Design review of a minibinder against a cyclic nucleotide-binding domain-containing protein

A leucine in a loop near the C-terminal end of the target, a cyclic nucleotide-binding domain-containing protein, stood out as a hydrophobic patch in a site rich in aspartate and threonine. The starting design, a 63-residue minibinder, met it with two helices. All structures and binding outcomes here were computed, and none was measured.

Target sequence: MEPISLTTALASFSERWSPRIVTAVNDYDVRVAKVEGEHVWHVHDHTDEFFLVLSGELRIGLRGPSGERTVVLPRGSVFTVPRGTEHKPYAPVPTEILLFEPTGTLTVGDRHDPVPDHVDATTGHTLA

Starting binder sequence: SNLSLEEQRAEIYRLGQEYSRAVKAFARAGGKDPKLREKADRLKEQLVRAREQYVYDMRKAQQ

In silico complex, binder last:
Amino acid sequence: MEPISLTTALASFSERWSPRIVTAVNDYDVRVAKVEGEHVWHVHDHTDEFFLVLSGELRIGLRGPSGERTVVLPRGSVFTVPRGTEHKPYAPVPTEILLFEPTGTLTVGDRHDPVPDHVDATTGHTLA
Amino acid sequence: SNLSLEEQRAEIYRLGQEYSRAVKAFARAGGKDPKLREKADRLKEQLVRAREQYVYDMRKAQQ
């Protein structure tokens, strides 16, 4: 087995909001994605969602009992959205992220707003 | 299950692709068509079951 270059993996596709699975760790997948603009408001009822910003800047809208807030993740930041927390990722500039979550987790969670054409609602794609 | 772990992962990913197509079809049809909603729900249920079987078999194989 050989190490996987995240740079090479990210260079191999151009689609936004369409995560690619780079490797697996136990029953979890490691995914990378290119993002810009807005995802959708969604919730994972049973799983936490981990974000690491590889380049650019990710922002995550969070809905809580006291209202909405936005967290800002510059390059090199990590953040976990707890299960049950409604959230919407968005990126004001071209941004590359790594996600770590259970194999088979839908990108749009268990409950979500209507899915626009620019958002992929899969469980991630294998690399070509 | 008679699928290998690799085959189970592939089935999970295939169901995810079908789900994505189904929810986009539902949204393009105006987000109110009950047959399209039912199709998306059935695919999600299949995906959840496939995930549960995969986790069970994965953890059993680690013993």

That leucine, target L106, lay against binder Y19 on the first helix and L47 on the second. Binder R9, R28, K44 and R59 formed salt bridges with target D29, D117, D110 and D27, respectively. Each step changed the running best, initially this design.

With Y13F, L47Y and Y54L, the binder was predicted to hold the target far less firmly. Lacking a hydroxyl, F13 lost the hydrogen bond to target D29, and it traded packing on I21, T103 and T126 for T123. Y47 stayed on target L106 and added backbone hydrogen bonds but left T123, while L54 kept none of the old ring's packing on D27 and T103. The losses seemed to outweigh the gains.

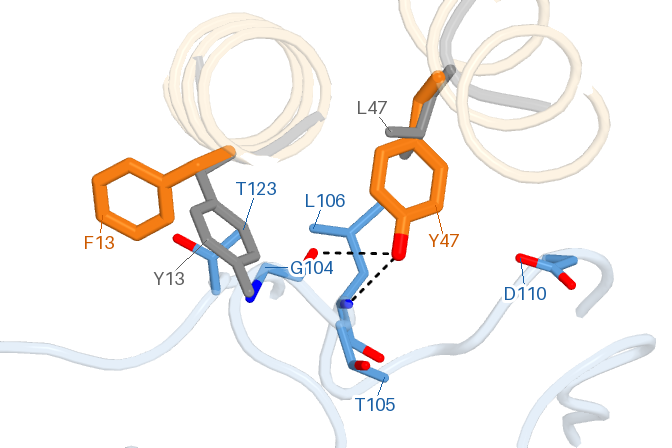
Y13F and L47Y near target G104, L106 and T123, with the old binder laid onto the new pose, old side chains gray, new ones orange and target residues blue. Here and below, any dashes link polar atoms that lie close in one sampled model; the discussion ignores those that don't recur across predictions.

Modelling I12S, L47M and Q62L suggested far poorer binding than the start, with no reliable pose. Binder I12 had grazed target T103, G104 and T123, L47 had rested on L106 and T123, and Q62 had hydrogen-bonded to N26. Leucine could not make that bond, but the cause remained unclear.

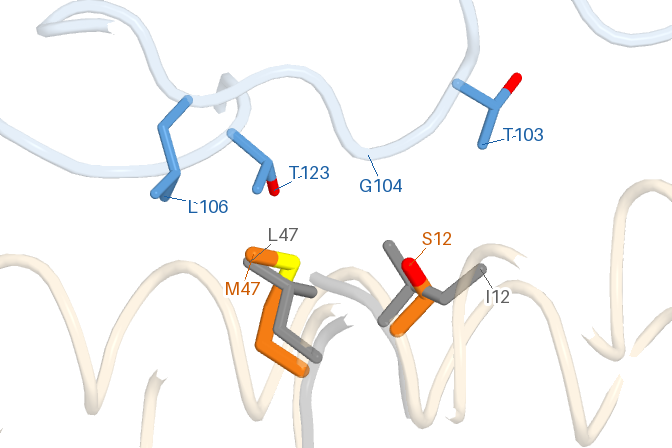
L47M and I12S on the earlier design's pose, near target T103, L106 and T123.

With G16D, Y19H and L47F, the expected affinity fell far below that of the start. No convincing complex emerged. Binder G16 had sat beside target A121, T122 and T123, where an aspartate may have lacked room, and both of the binder's partners for target L106 were replaced at once.

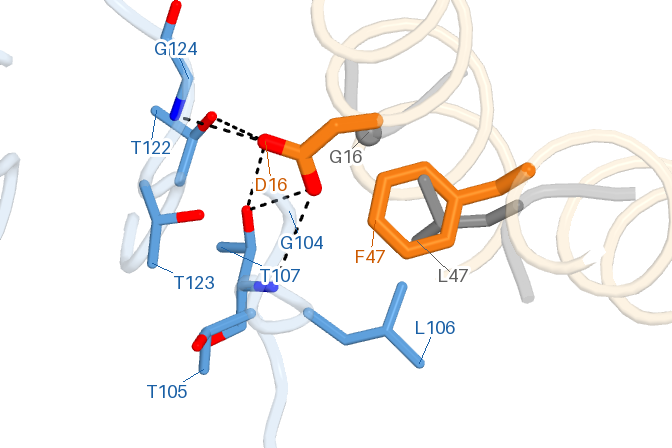
G16D and L47F near target L106, T122 and T123.

Computed against the running best, I12A, V55A and R59K were strongly negative for binding. The placement became uncertain. The alanines trimmed light contacts, from binder I12 to target T103, G104 and T123 and from V55 to D27, and lysine kept the charge R59 had offered D27. Those contacts did little to explain so large a drop.

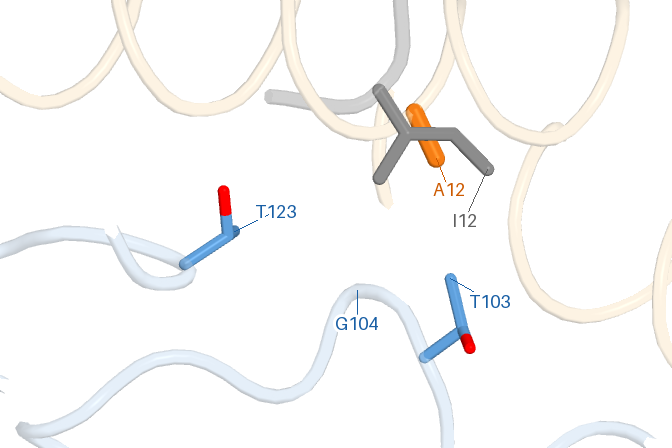
I12A near target T103, G104 and T123.

Predicted binding with Y19L and R28Q worsened sharply. L19 still leaned on target L106 but could not hydrogen-bond to H112, and neutral Q28 only brushed D117, ending the salt bridge. Binder K24 also lost its packing on target V115 and its bond to the D117 backbone.

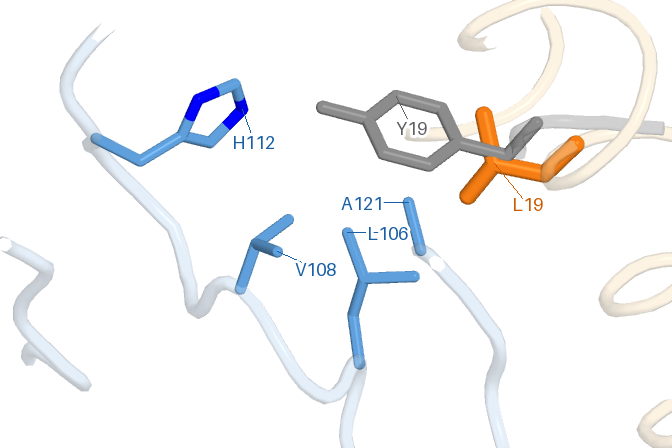
Y19L near target L106, V108 and H112.

Relative to the running best, R9E, R51Q and V55H made the modelled interaction much weaker, leaving no dependable pose. Binder R9 had paired with target D29 and hydrogen-bonded to T103, so glutamate there probably set like charges together. R51's packing on target G104 and V55's light touch on D27 may also have mattered.

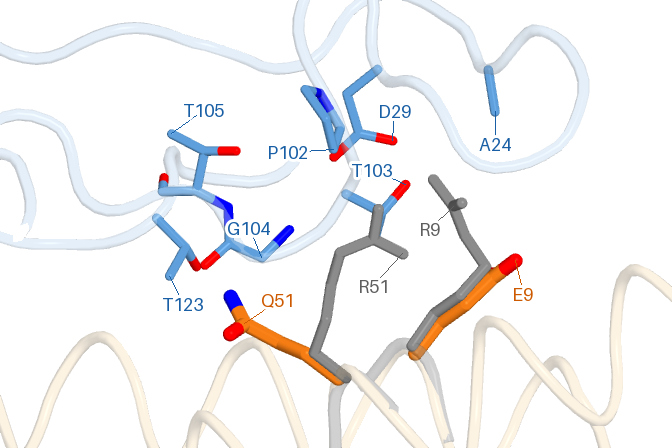
R51Q and R9E on the earlier design's pose, near target D29, T103 and G104.

With I12V, Y19F and L47F, the binder was expected to hold the target much less firmly. Its position could not be settled. V12 shortened a marginal contact, F19 lacked the hydroxyl that had reached target H112, and F47 brought a rigid ring to where leucine had fitted against target L106 and T123. Any of these could have contributed.

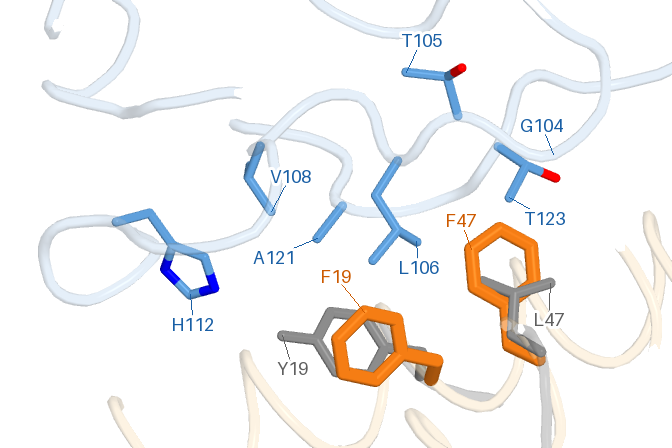
L47F and Y19F on the earlier design's pose, near target L106, H112 and T123.

Calculations on Y19L and R28I suggested far poorer binding. L19 again kept target L106 and lost H112, while I28 found no lasting partner in place of D117. Both Y19L variants also removed the R28 salt bridge, so the two losses could not be separated.

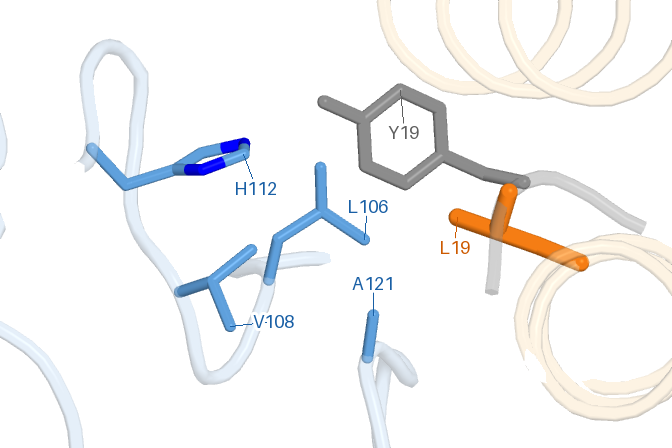
Y19L beside target L106, H112 and A121.

With I12E, Y13D and K44E, predicted affinity dropped steeply, and no trustworthy pose remained. Acids replaced binder I12 near target T103, Y13, which had bonded to D29, and K44, which had paired with D110. Repulsion from this acidic surface was a plausible cause.

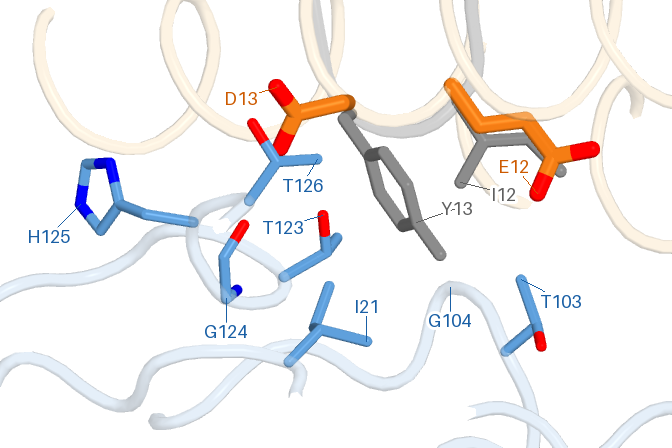
Y13D and I12E on the earlier design's pose, near target I21, T103 and T126.

Computed against the running best, V55S and R59Y were negative for binding. S55 turned a faint contact with target D27 into a hydrogen bond, but Y59 gave up the salt bridge to that aspartate and engaged nothing steadily. Binder Y19 also lost its bond to target H112. The new bond apparently did not compensate, and the starting design remained the running best.

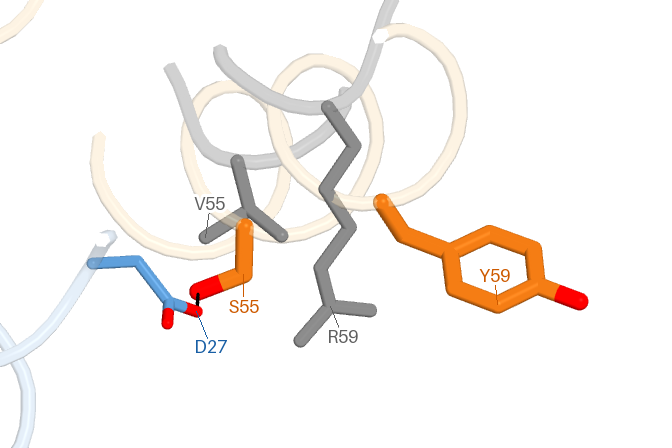
V55S and R59Y near target D27.

Predicted binding with Y54F and M58F improved. F54 kept the tyrosine's packing on target D27 and T103, suggesting that the hydroxyl was dispensable. Where M58 had only skimmed target N26, F58 packed on N26 and D27, and this broader contact may have supplied the gain, though neither change was tried alone. Elsewhere, binder R9 gained a hydrogen bond to the target N26 backbone and the G16 backbone gained one to T122, while Y19 lost H112 and S20 lost A121. Both changes were carried forward.

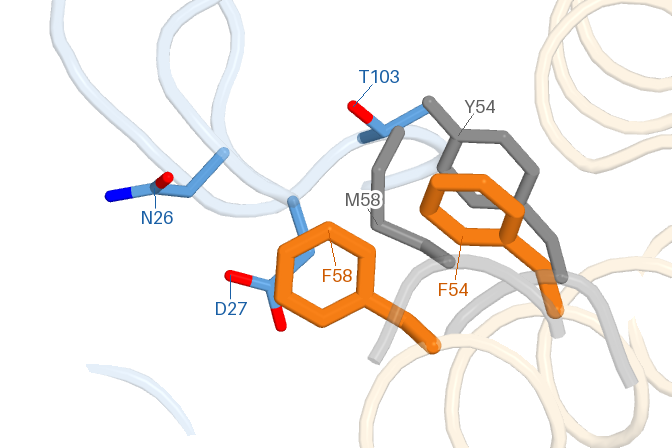
Y54F and M58F near target N26, D27 and T103.

Relative to this new running best, Q17R and K44Y made the predicted interaction weaker. Binder Q17 had packed on target H125 and hydrogen-bonded to T126, whereas R17 held neither. K44 by now hardly reached target L106 and D110, and Y44 packed on both and bonded to D110. Since that contact grew, the loss at position 17 seemed the likelier cause.

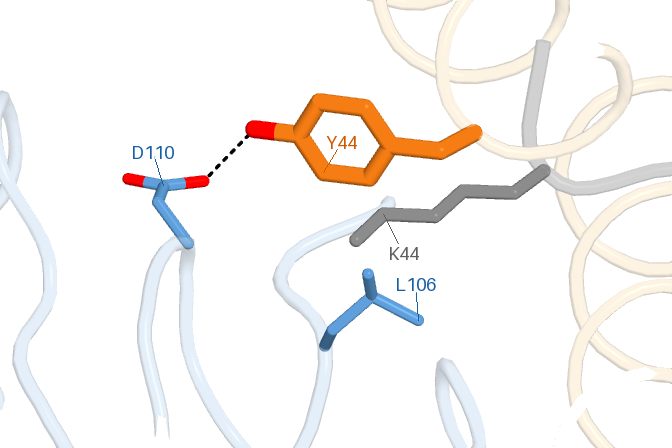
K44Y near target L106 and D110.

With S20N and K44Y, the modelled binder held the target about as firmly as the running best. The longer N20 exchanged serine's bond to target D120 for one to the A121 backbone, and packed on A121 and T122. Y44 again engaged target L106 and D110. Binder Y19 regained target H112, but the bond from G16 to target T122 disappeared. Gains and losses may have cancelled, and the pair was not adopted at this step.

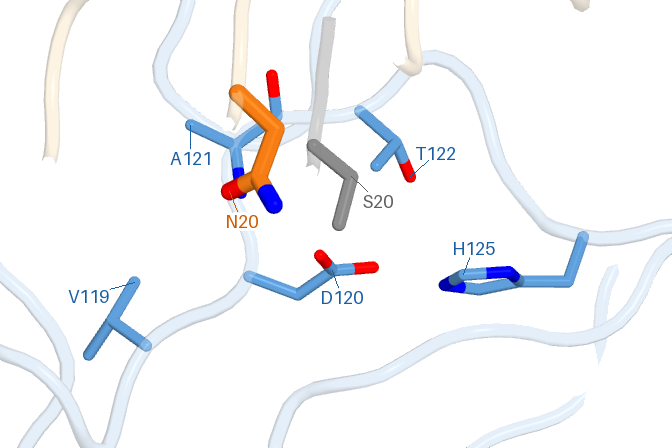
S20N near target D120, A121 and T122.

Modelling I12N, Y13K and R51E suggested far poorer binding, with no credible pose. Binder I12 had packed on target T103, Y13 had covered I21, D29, T103 and T126, and R51 had bonded to the T103 backbone and lain on G104. Glutamate could not donate that bond, and all these contacts around T103 were disturbed together.

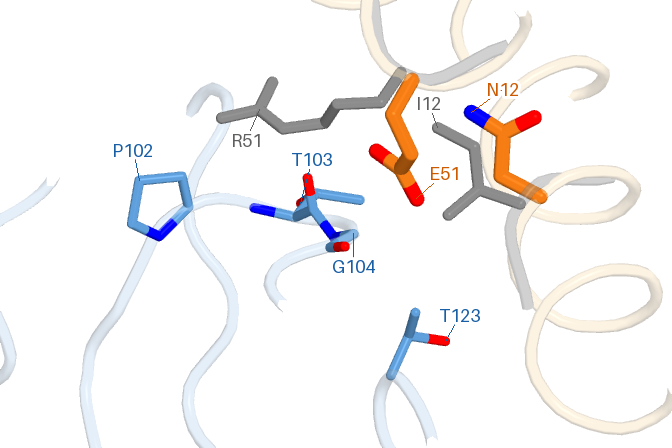
R51E and I12N on the earlier design's pose, near target T103 and G104.

With S20K and F58L, expected affinity decreased greatly. The model could not place the binder with confidence. Lysine may have been too long for the spot where S20 bonded to target D120, despite its complementary charge, and leucine removed the ring lying on target N26 and D27.

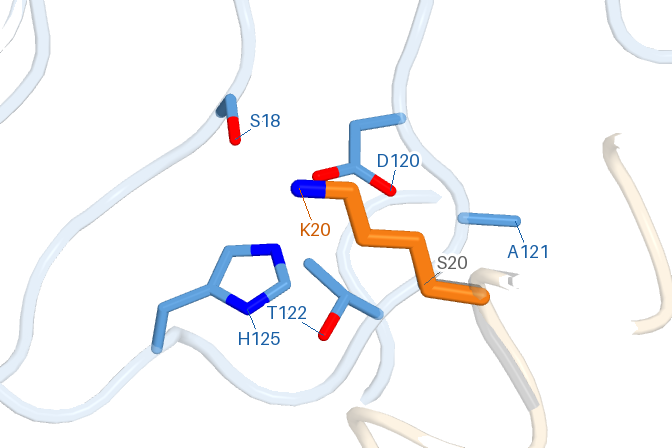
S20K on the earlier design's pose, near target D120, A121 and H125.

Computed against the running best, Y13E, S20N and K44Y were positive for binding. E13 left the tyrosine's contacts with target I21, D29 and T103, packed on H125, and hydrogen-bonded to both the backbone and side chain of T126. N20 and Y44 repeated their earlier contacts. Because that pair alone had been neutral, the gain pointed to Y13E, at least in their company. Glutamate probably suited the hydrogen-bond donors of T126; the earlier Y13D was shorter and came with other acids, so it was no clean comparison. All three changes were kept.

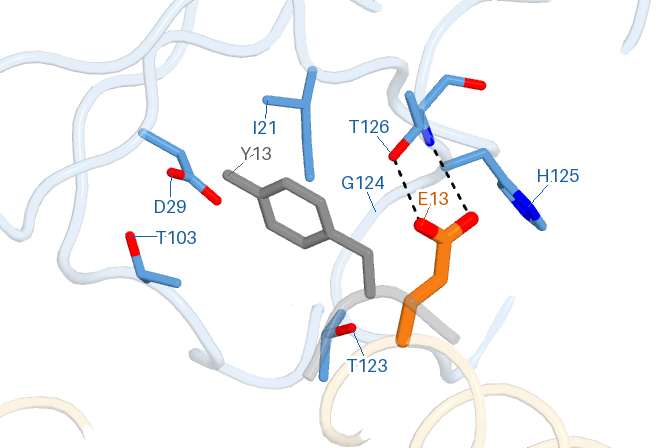
Y13E near target D29, H125 and T126.

This was the best design overall. It carried Y13E, S20N, K44Y, Y54F and M58F, had a confidently modelled interface, and was predicted to bind far better than the start.

Final binder sequence: SNLSLEEQRAEIERLGQEYNRAVKAFARAGGKDPKLREKADRLYEQLVRAREQFVYDFRKAQQ

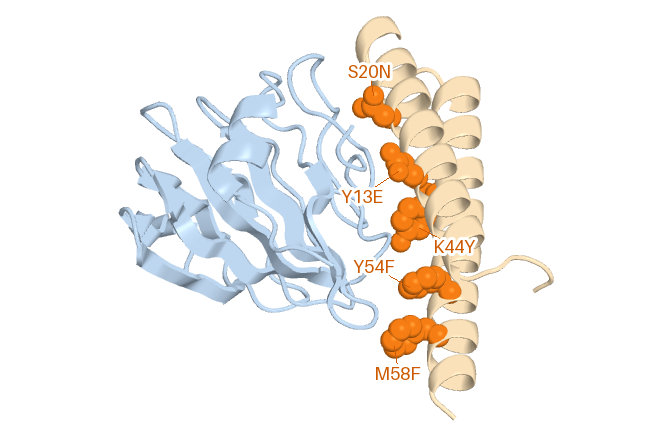
The final complex, with the target pale blue, the binder pale orange and side chains that differ from the start as orange spheres.

For this target, the predictions favored binder Y19 and L47 around target L106, with Y44 tolerated beside them, and phenylalanines at binder positions 54 and 58 over target N26, D27 and T103. Along the target's C-terminal loop, they favored E13 reaching T126, alongside Q17 and a compact polar residue such as N20 near A121. The best design retained V23 and K24 against target V115 to D117, and arginines at 9, 28 and 51 paired with target D29, D117 and D110.

The predictions disfavored variants that neutralized or reversed those arginines, put a polar or smaller residue at binder position 12, added an acid at 16, placed long basic side chains at 17 or 20, replaced Y19, L47 or R59, or swapped the rings at 54 or 58 for leucine. Every such change came with others, so these cautions applied more securely to the combinations than to any single residue.